The target is an acyltransferase from Flavobacterium.

Target sequence: MIIKRLKRAKLIFSRHKIAWRWIFLNSIVTPMYSKHLRAFILRKMGSKIAKGVSIYRNCYIWDGSKIEIETGSTIGFKVHLDDRRGIKIGKNVTIASEVMIWTLHHDYNDIHFKAIGAPVIVEDYVWICSRAIILPGVTIGEGAVIASGSVVTKDVAAWTVVGGVPAKKISERERKQYDYTPNEYWIPFV

Starting binder sequence: DDDDDDDDADFAELKQQLKQFAGNGEFEEEIEEIVENLKNGDIEKALEAFQEFVEDVEYDRALRR

The structures and all effects on binding described here are informed guesses from computation, not measured results.

The first trial put lysine in place of the binder's Leu38, a second-helix residue that lay against the target's Phe24. The prediction was that this change would compromise binding. No reliable pose emerged, but a charged amine probably made a poor substitute for a hydrocarbon beside an aromatic ring. The starting design remained the reference.

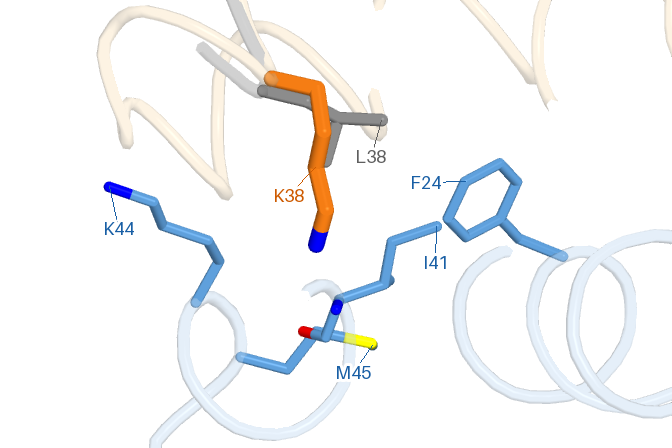
Lysine (orange) in place of Leu38 (gray), overlaid on the earlier pose, with the target's Phe24, Ile41, Lys44 and Met45 in blue. Each close-up shows one of several predicted models, with close polar atoms joined by dashes; the description keeps to bonds found in a majority of the models.

Next came leucine in place of Glu55, which only grazed the target's Trp20 from the binder's third helix. Grafting it onto the reference left the predicted grip essentially unchanged. Leucine grazed the ring too, presumably burying too little surface to matter, and was not kept.

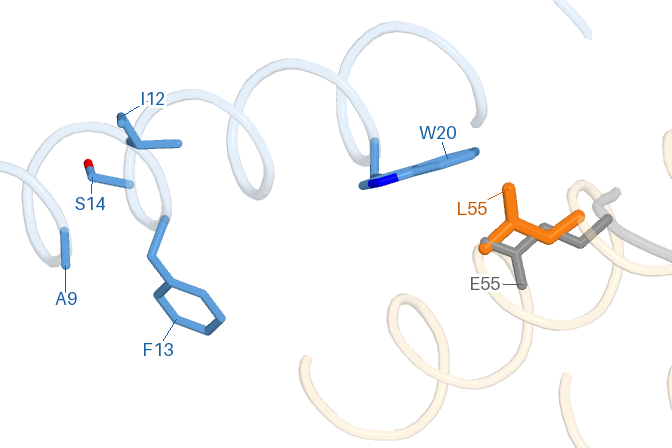
Leucine in place of Glu55, with the target's Ile12, Phe13 and Trp20.

Glycine was then tried in place of the neighbouring Asp56, which had no consistent contact with the target. With glycine introduced, the computed affinity held steady. It found no partner either, and although the binder's Asp10 picked up the target's Leu37, the reference stayed as it was.

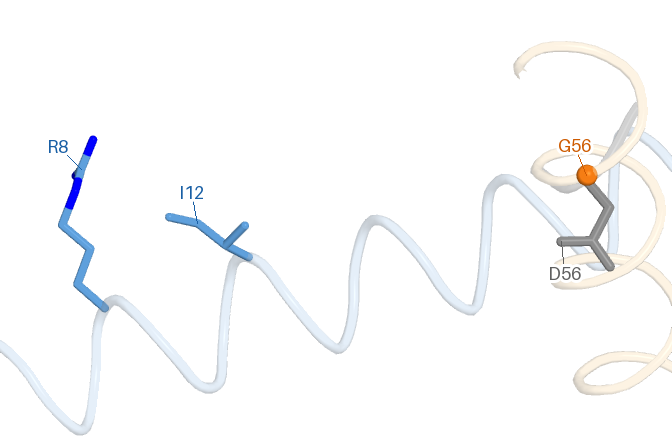
Glycine in place of Asp56, with the target's Arg8 and Ile12.

The fourth trial combined leucine in place of Asp2, tryptophan in place of Ile43 and arginine in place of Val54. The old residues, one in the N-terminal loop and two in the third helix, touched the target's His36, Met45 and Trp20, respectively. If these changes were made, binding would probably suffer. The variant had no dependable pose and was dropped. Extra bulk or charge at two hydrophobic contacts could have been responsible, but no single change could be blamed.

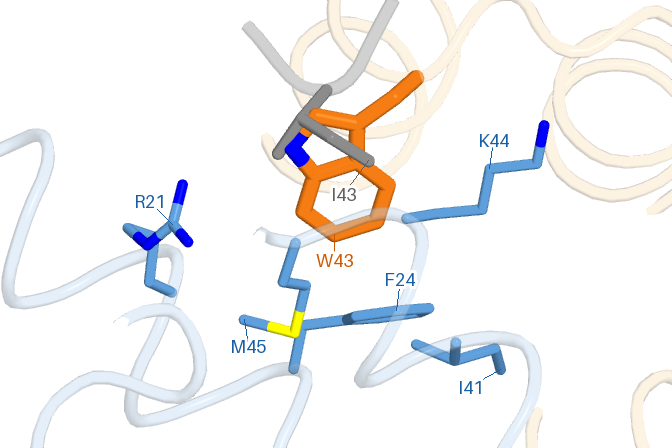
Tryptophan in place of Ile43, with target residues including Phe24, Ile41 and Met45.

The following trial put phenylalanine in place of Leu14, which reached from the first helix to the target's Met32 and Ile41. Grafting it onto the reference greatly improved the modelled grip. The ring kept both partners and added Phe24, Ile28 and Leu37, apparently filling a hydrophobic hollow that leucine had only partly occupied. The binder also shifted: its Asp7 and Asp10 settled against the target's Phe40, Asp7 formed a salt bridge with the target's Lys44, and its Glu13 left the target's Met32 and Tyr33. This became the reference.

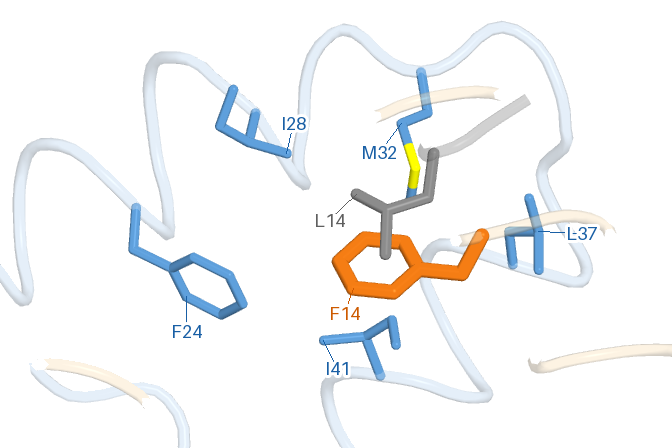
Phenylalanine in place of Leu14, with the target's Phe24, Ile28, Met32, Leu37 and Ile41.

Tryptophan then went in place of Asp7, the first-helix residue now touching the target's Phe40 and paired with its Lys44. With this change, the predicted affinity fell sharply. The indole lay against the target's His36, Leu37 and Phe40, but the salt bridge was gone. The binder's Asp10 moved from Phe40 toward Ser34 and Leu37, and its Phe11 lost Lys44. The added surface seemingly could not pay for the lost charge pair and the disturbed neighbours, so aspartate stayed.

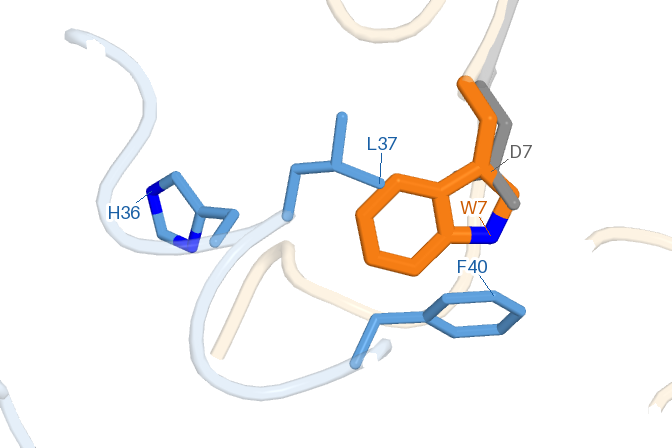
Tryptophan in place of Asp7, with the old binder overlaid on the new pose and the target's His36, Leu37 and Phe40.

Next was alanine in place of Glu13, which rested on the target's Leu37 from the first helix. Binding was expected to be largely untouched by this change. Alanine still reached Leu37, suggesting that the carboxylate contributed little. The reference kept its glutamate.

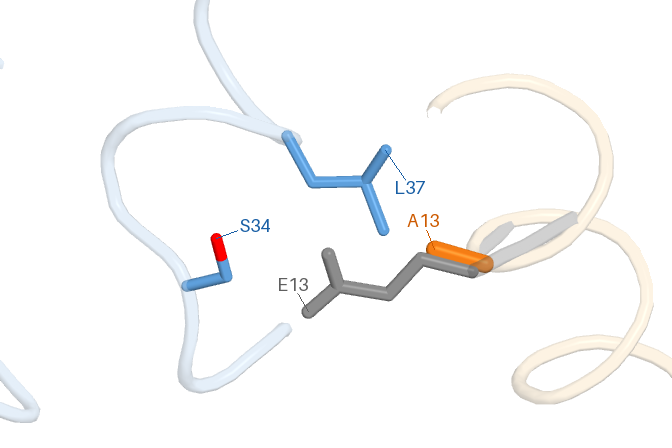
Alanine in place of Glu13, with the target's Ser34 and Leu37.

In the third helix, arginine was tried in place of Gln51, which lay against the target's Trp20. Grafting it on made no real difference to the computed grip. Arginine met the same ring, probably because either long side chain could lie along it, and was not adopted.

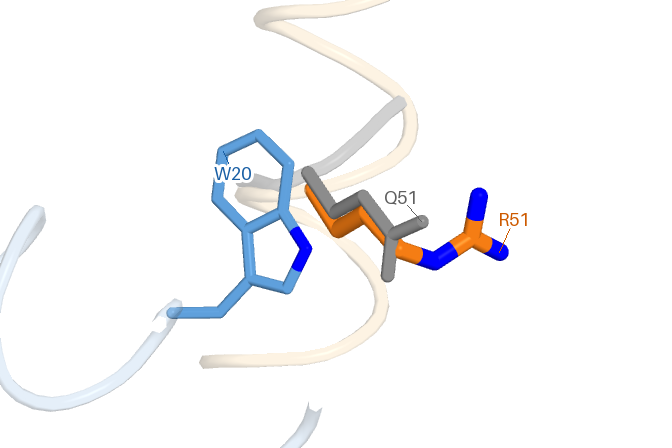
Arginine in place of Gln51, with the target's Trp20.

The ninth trial returned to Glu13 and its contact with the target's Leu37, this time putting proline in its place. With proline introduced, the modelled affinity dropped steeply. It touched the target's Ser34 instead, while the binder's Asp7 and Asp10 lost Phe40 and its Phe11 lost Lys44. A few contacts formed elsewhere, including the binder's Gln17 with the target's Ile28 and Pro31. Since alanine had been tolerated, the likely cause was the backbone: proline lacks an amide hydrogen and distorts helices. It was discarded.

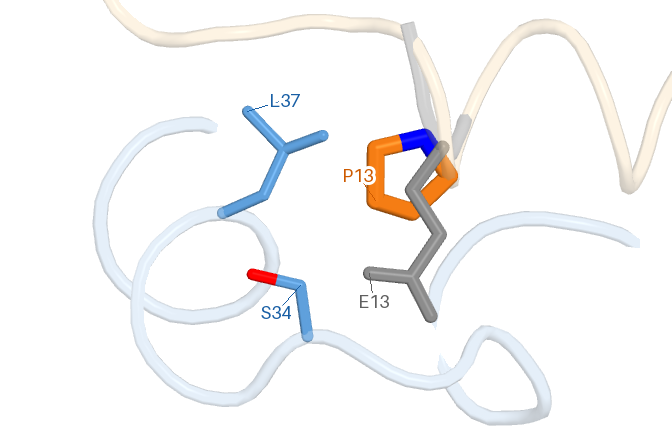
Proline in place of Glu13, with the old binder overlaid on the new pose and the target's Ser34 and Leu37.

Isoleucine was then put in place of Phe11, whose ring extended from the first helix to the target's Phe40 and Lys44. If this change were made, binding would probably be severely compromised. Isoleucine held only Phe40. The shorter, branched side chain presumably could not cover both that ring and the lysine's aliphatic stem, so phenylalanine stayed.

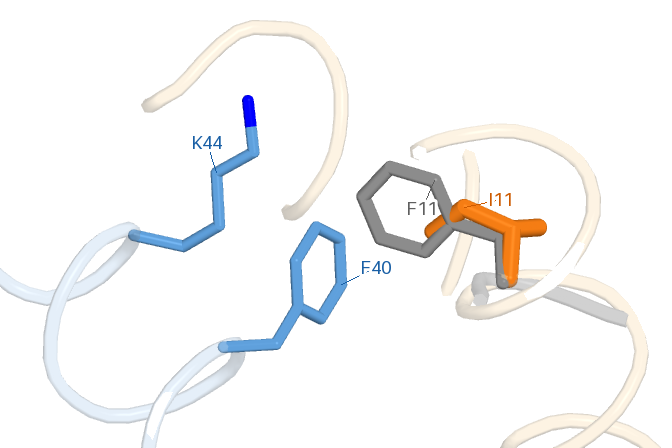
Isoleucine in place of Phe11, with the target's Phe40 and Lys44.

Then came alanine in place of Val54, one of the third-helix residues on the target's Trp20. Grafting it onto the reference loosened the predicted grip considerably. Alanine still touched Trp20, but the pose shifted. The binder's Asp10 and Phe11 lost the target's Phe40 and Lys44, respectively, and its Glu13 swung back to Met32 and Tyr33. Valine's snug fit against the indole may have steadied the whole binder, and it was retained.

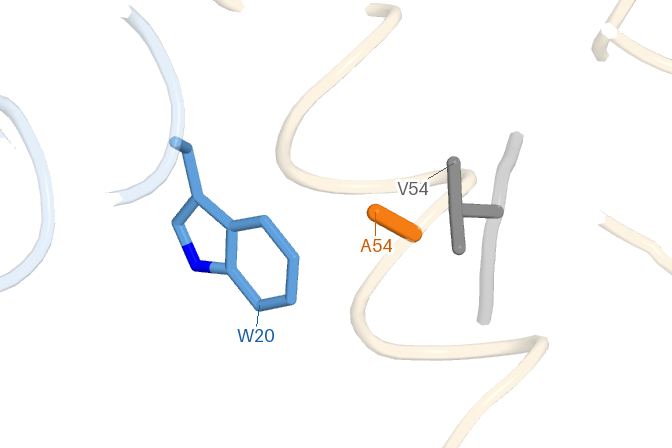
Alanine in place of Val54, with the target's Trp20.

The twelfth trial made three first-helix changes: serine in place of Asp10, histidine in place of Phe14 and methionine in place of Gln17. Asp10 touched the target's Phe40 and hydrogen-bonded to its His36, Phe14 sat in the hydrophobic hollow, and Gln17 touched the target's Met32. With all three introduced, the computed affinity fell a long way. No trustworthy pose was found, and the set was dropped. A polar imidazole in that hollow was the natural suspect, though it was not tested alone.

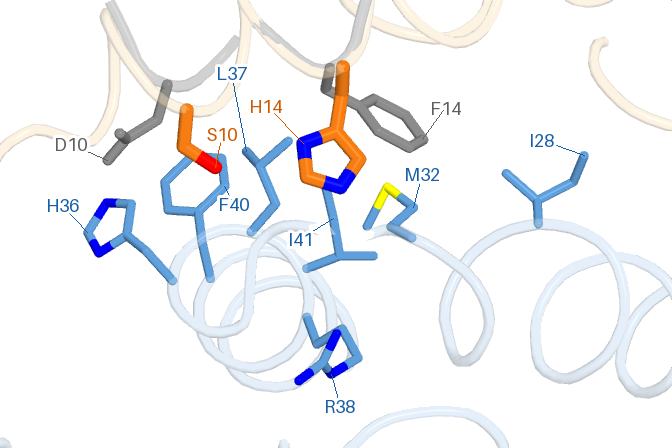
Histidine in place of Phe14 and serine in place of Asp10, overlaid on the earlier pose, with target residues including Met32, His36, Leu37 and Phe40.

Asparagine was next put in place of Glu44, which formed a salt bridge from the third helix to the target's Lys17. Binding was predicted to be about the same after this change. Asparagine had no lasting target contact, so the bridge seemed to be worth little, as solvent-exposed pairs often are. The reference was unchanged.

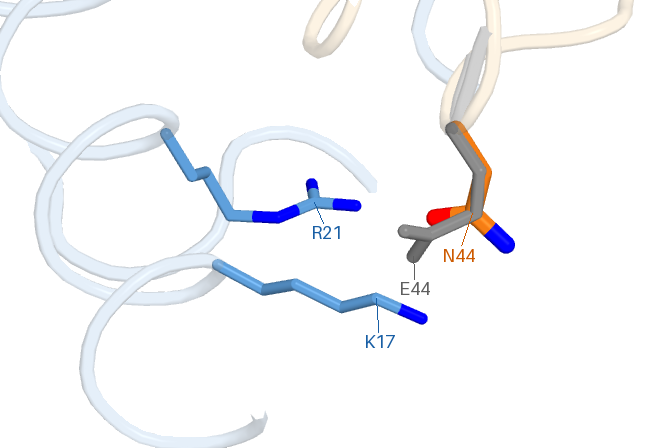
Asparagine in place of Glu44, with the target's Lys17 and Arg21.

Another combination put leucine in place of Asp10, aspartate in place of Glu44 and methionine in place of Ala46. Asp10 touched the target's His36 and Phe40, Glu44 paired with its Lys17, and Ala46, in the third helix, had no regular partner. Grafting the three onto the reference improved the modelled grip. Leu10 gave up His36 but stayed on Phe40, Asp44 preserved the salt bridge, and Met46 reached the target's Phe24. The binder's Leu38 also gained the target's Lys44, while its Phe14 lost Ile28. Better hydrophobic cover of the two target phenylalanines was a plausible reason, though the credit could not be divided. All three were carried forward.

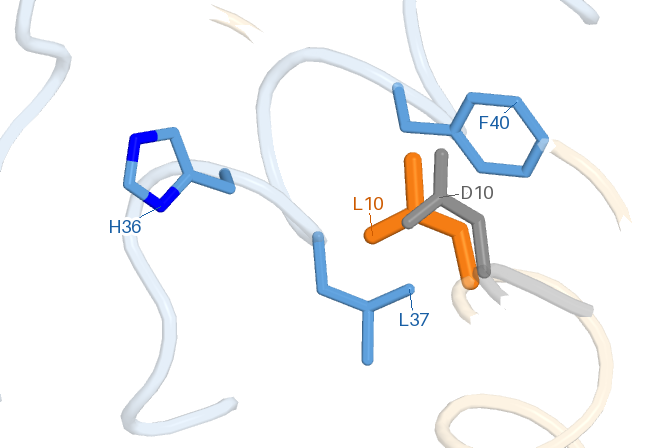
Leucine in place of Asp10, with the target's His36, Leu37 and Phe40.

On this new reference, arginine was again put in place of Gln51, still against the target's Trp20. With it introduced, the predicted affinity barely moved. Arginine simply took over the contact, and glutamine was kept.

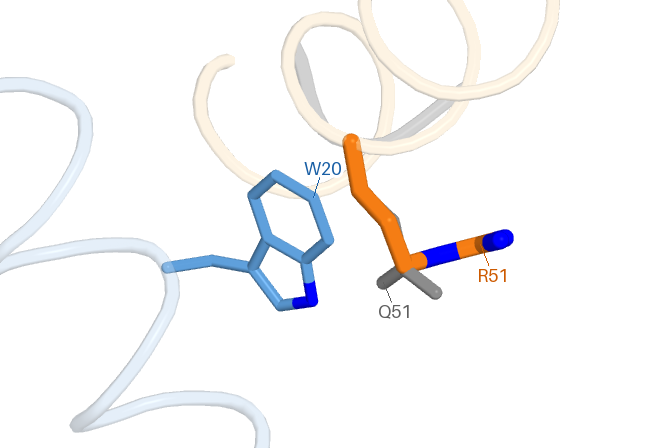
Arginine in place of Gln51, with the target's Trp20.

Valine was then tried in place of Gln17, which leaned on the target's Met32 from the first helix. If this change were made, binding would probably be improved. Valine kept Met32, and the binder's nearby Phe14 regained the target's Ile28. A compact nonpolar side chain likely suited this greasy patch better than an amide and may have let the ring settle. This became the reference.

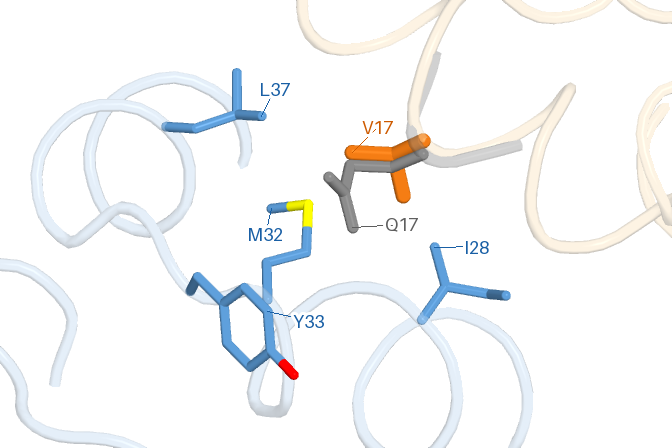
Valine in place of Gln17, with the target's Ile28, Met32, Tyr33 and Leu37.

Arginine in place of Gln51, on the target's Trp20, was then tested in this background. Grafting it on once more left the computed grip much as before. The same contact persisted, with no apparent benefit from the charge, and the change was not kept.

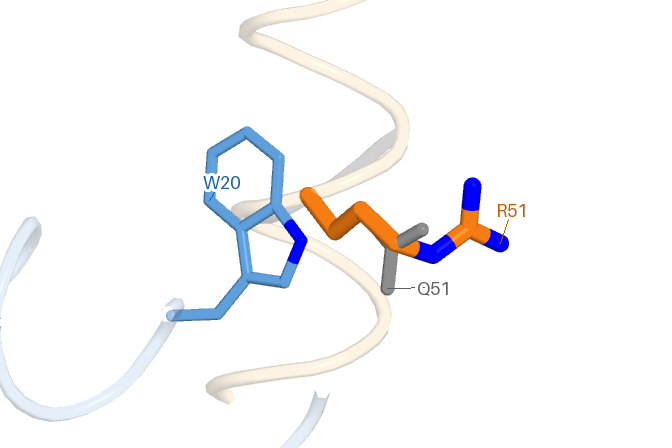
Arginine in place of Gln51, with the target's Trp20.

The best design overall therefore carried Leu10, Phe14, Val17, Asp44 and Met46. It had a confidently modelled interface and was predicted to bind far better than the starting design.

Final binder sequence: DDDDDDDDALFAEFKQVLKQFAGNGEFEEEIEEIVENLKNGDIDKMLEAFQEFVEDVEYDRALRR

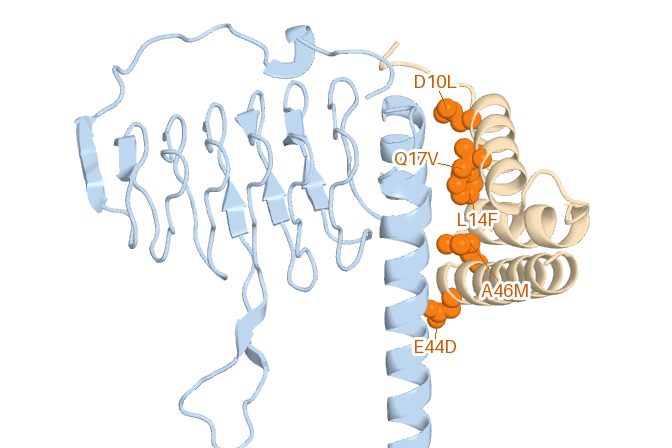
The final complex, with the target pale blue, the binder pale orange and the side chains that differ from the start as orange spheres.

For this target, the predictions favored broad hydrophobic cover from the binder's first and third helices. They favored phenylalanine at binder position 14, among the target's Phe24, Ile28, Met32, Leu37 and Ile41, and another at 11, across its Phe40 and Lys44. Valine suited both position 17, against the target's Met32, and position 54, against its Trp20. Leucine at 10 and methionine at 46 were favored as part of a combined change. The binder's Leu47 and Phe50 lay on the target's helix bearing Trp20 and Phe24, but were never varied. The charge pair that appeared worth keeping joined the binder's Asp7 to the target's Lys44, whereas binder positions 44, 51, 55 and 56 tolerated the single changes tried.

The predictions argued against tryptophan at binder position 7, smaller side chains at 11 or 54, proline within the first helix at 13, lysine at 38 and, less certainly, a polar residue at 14.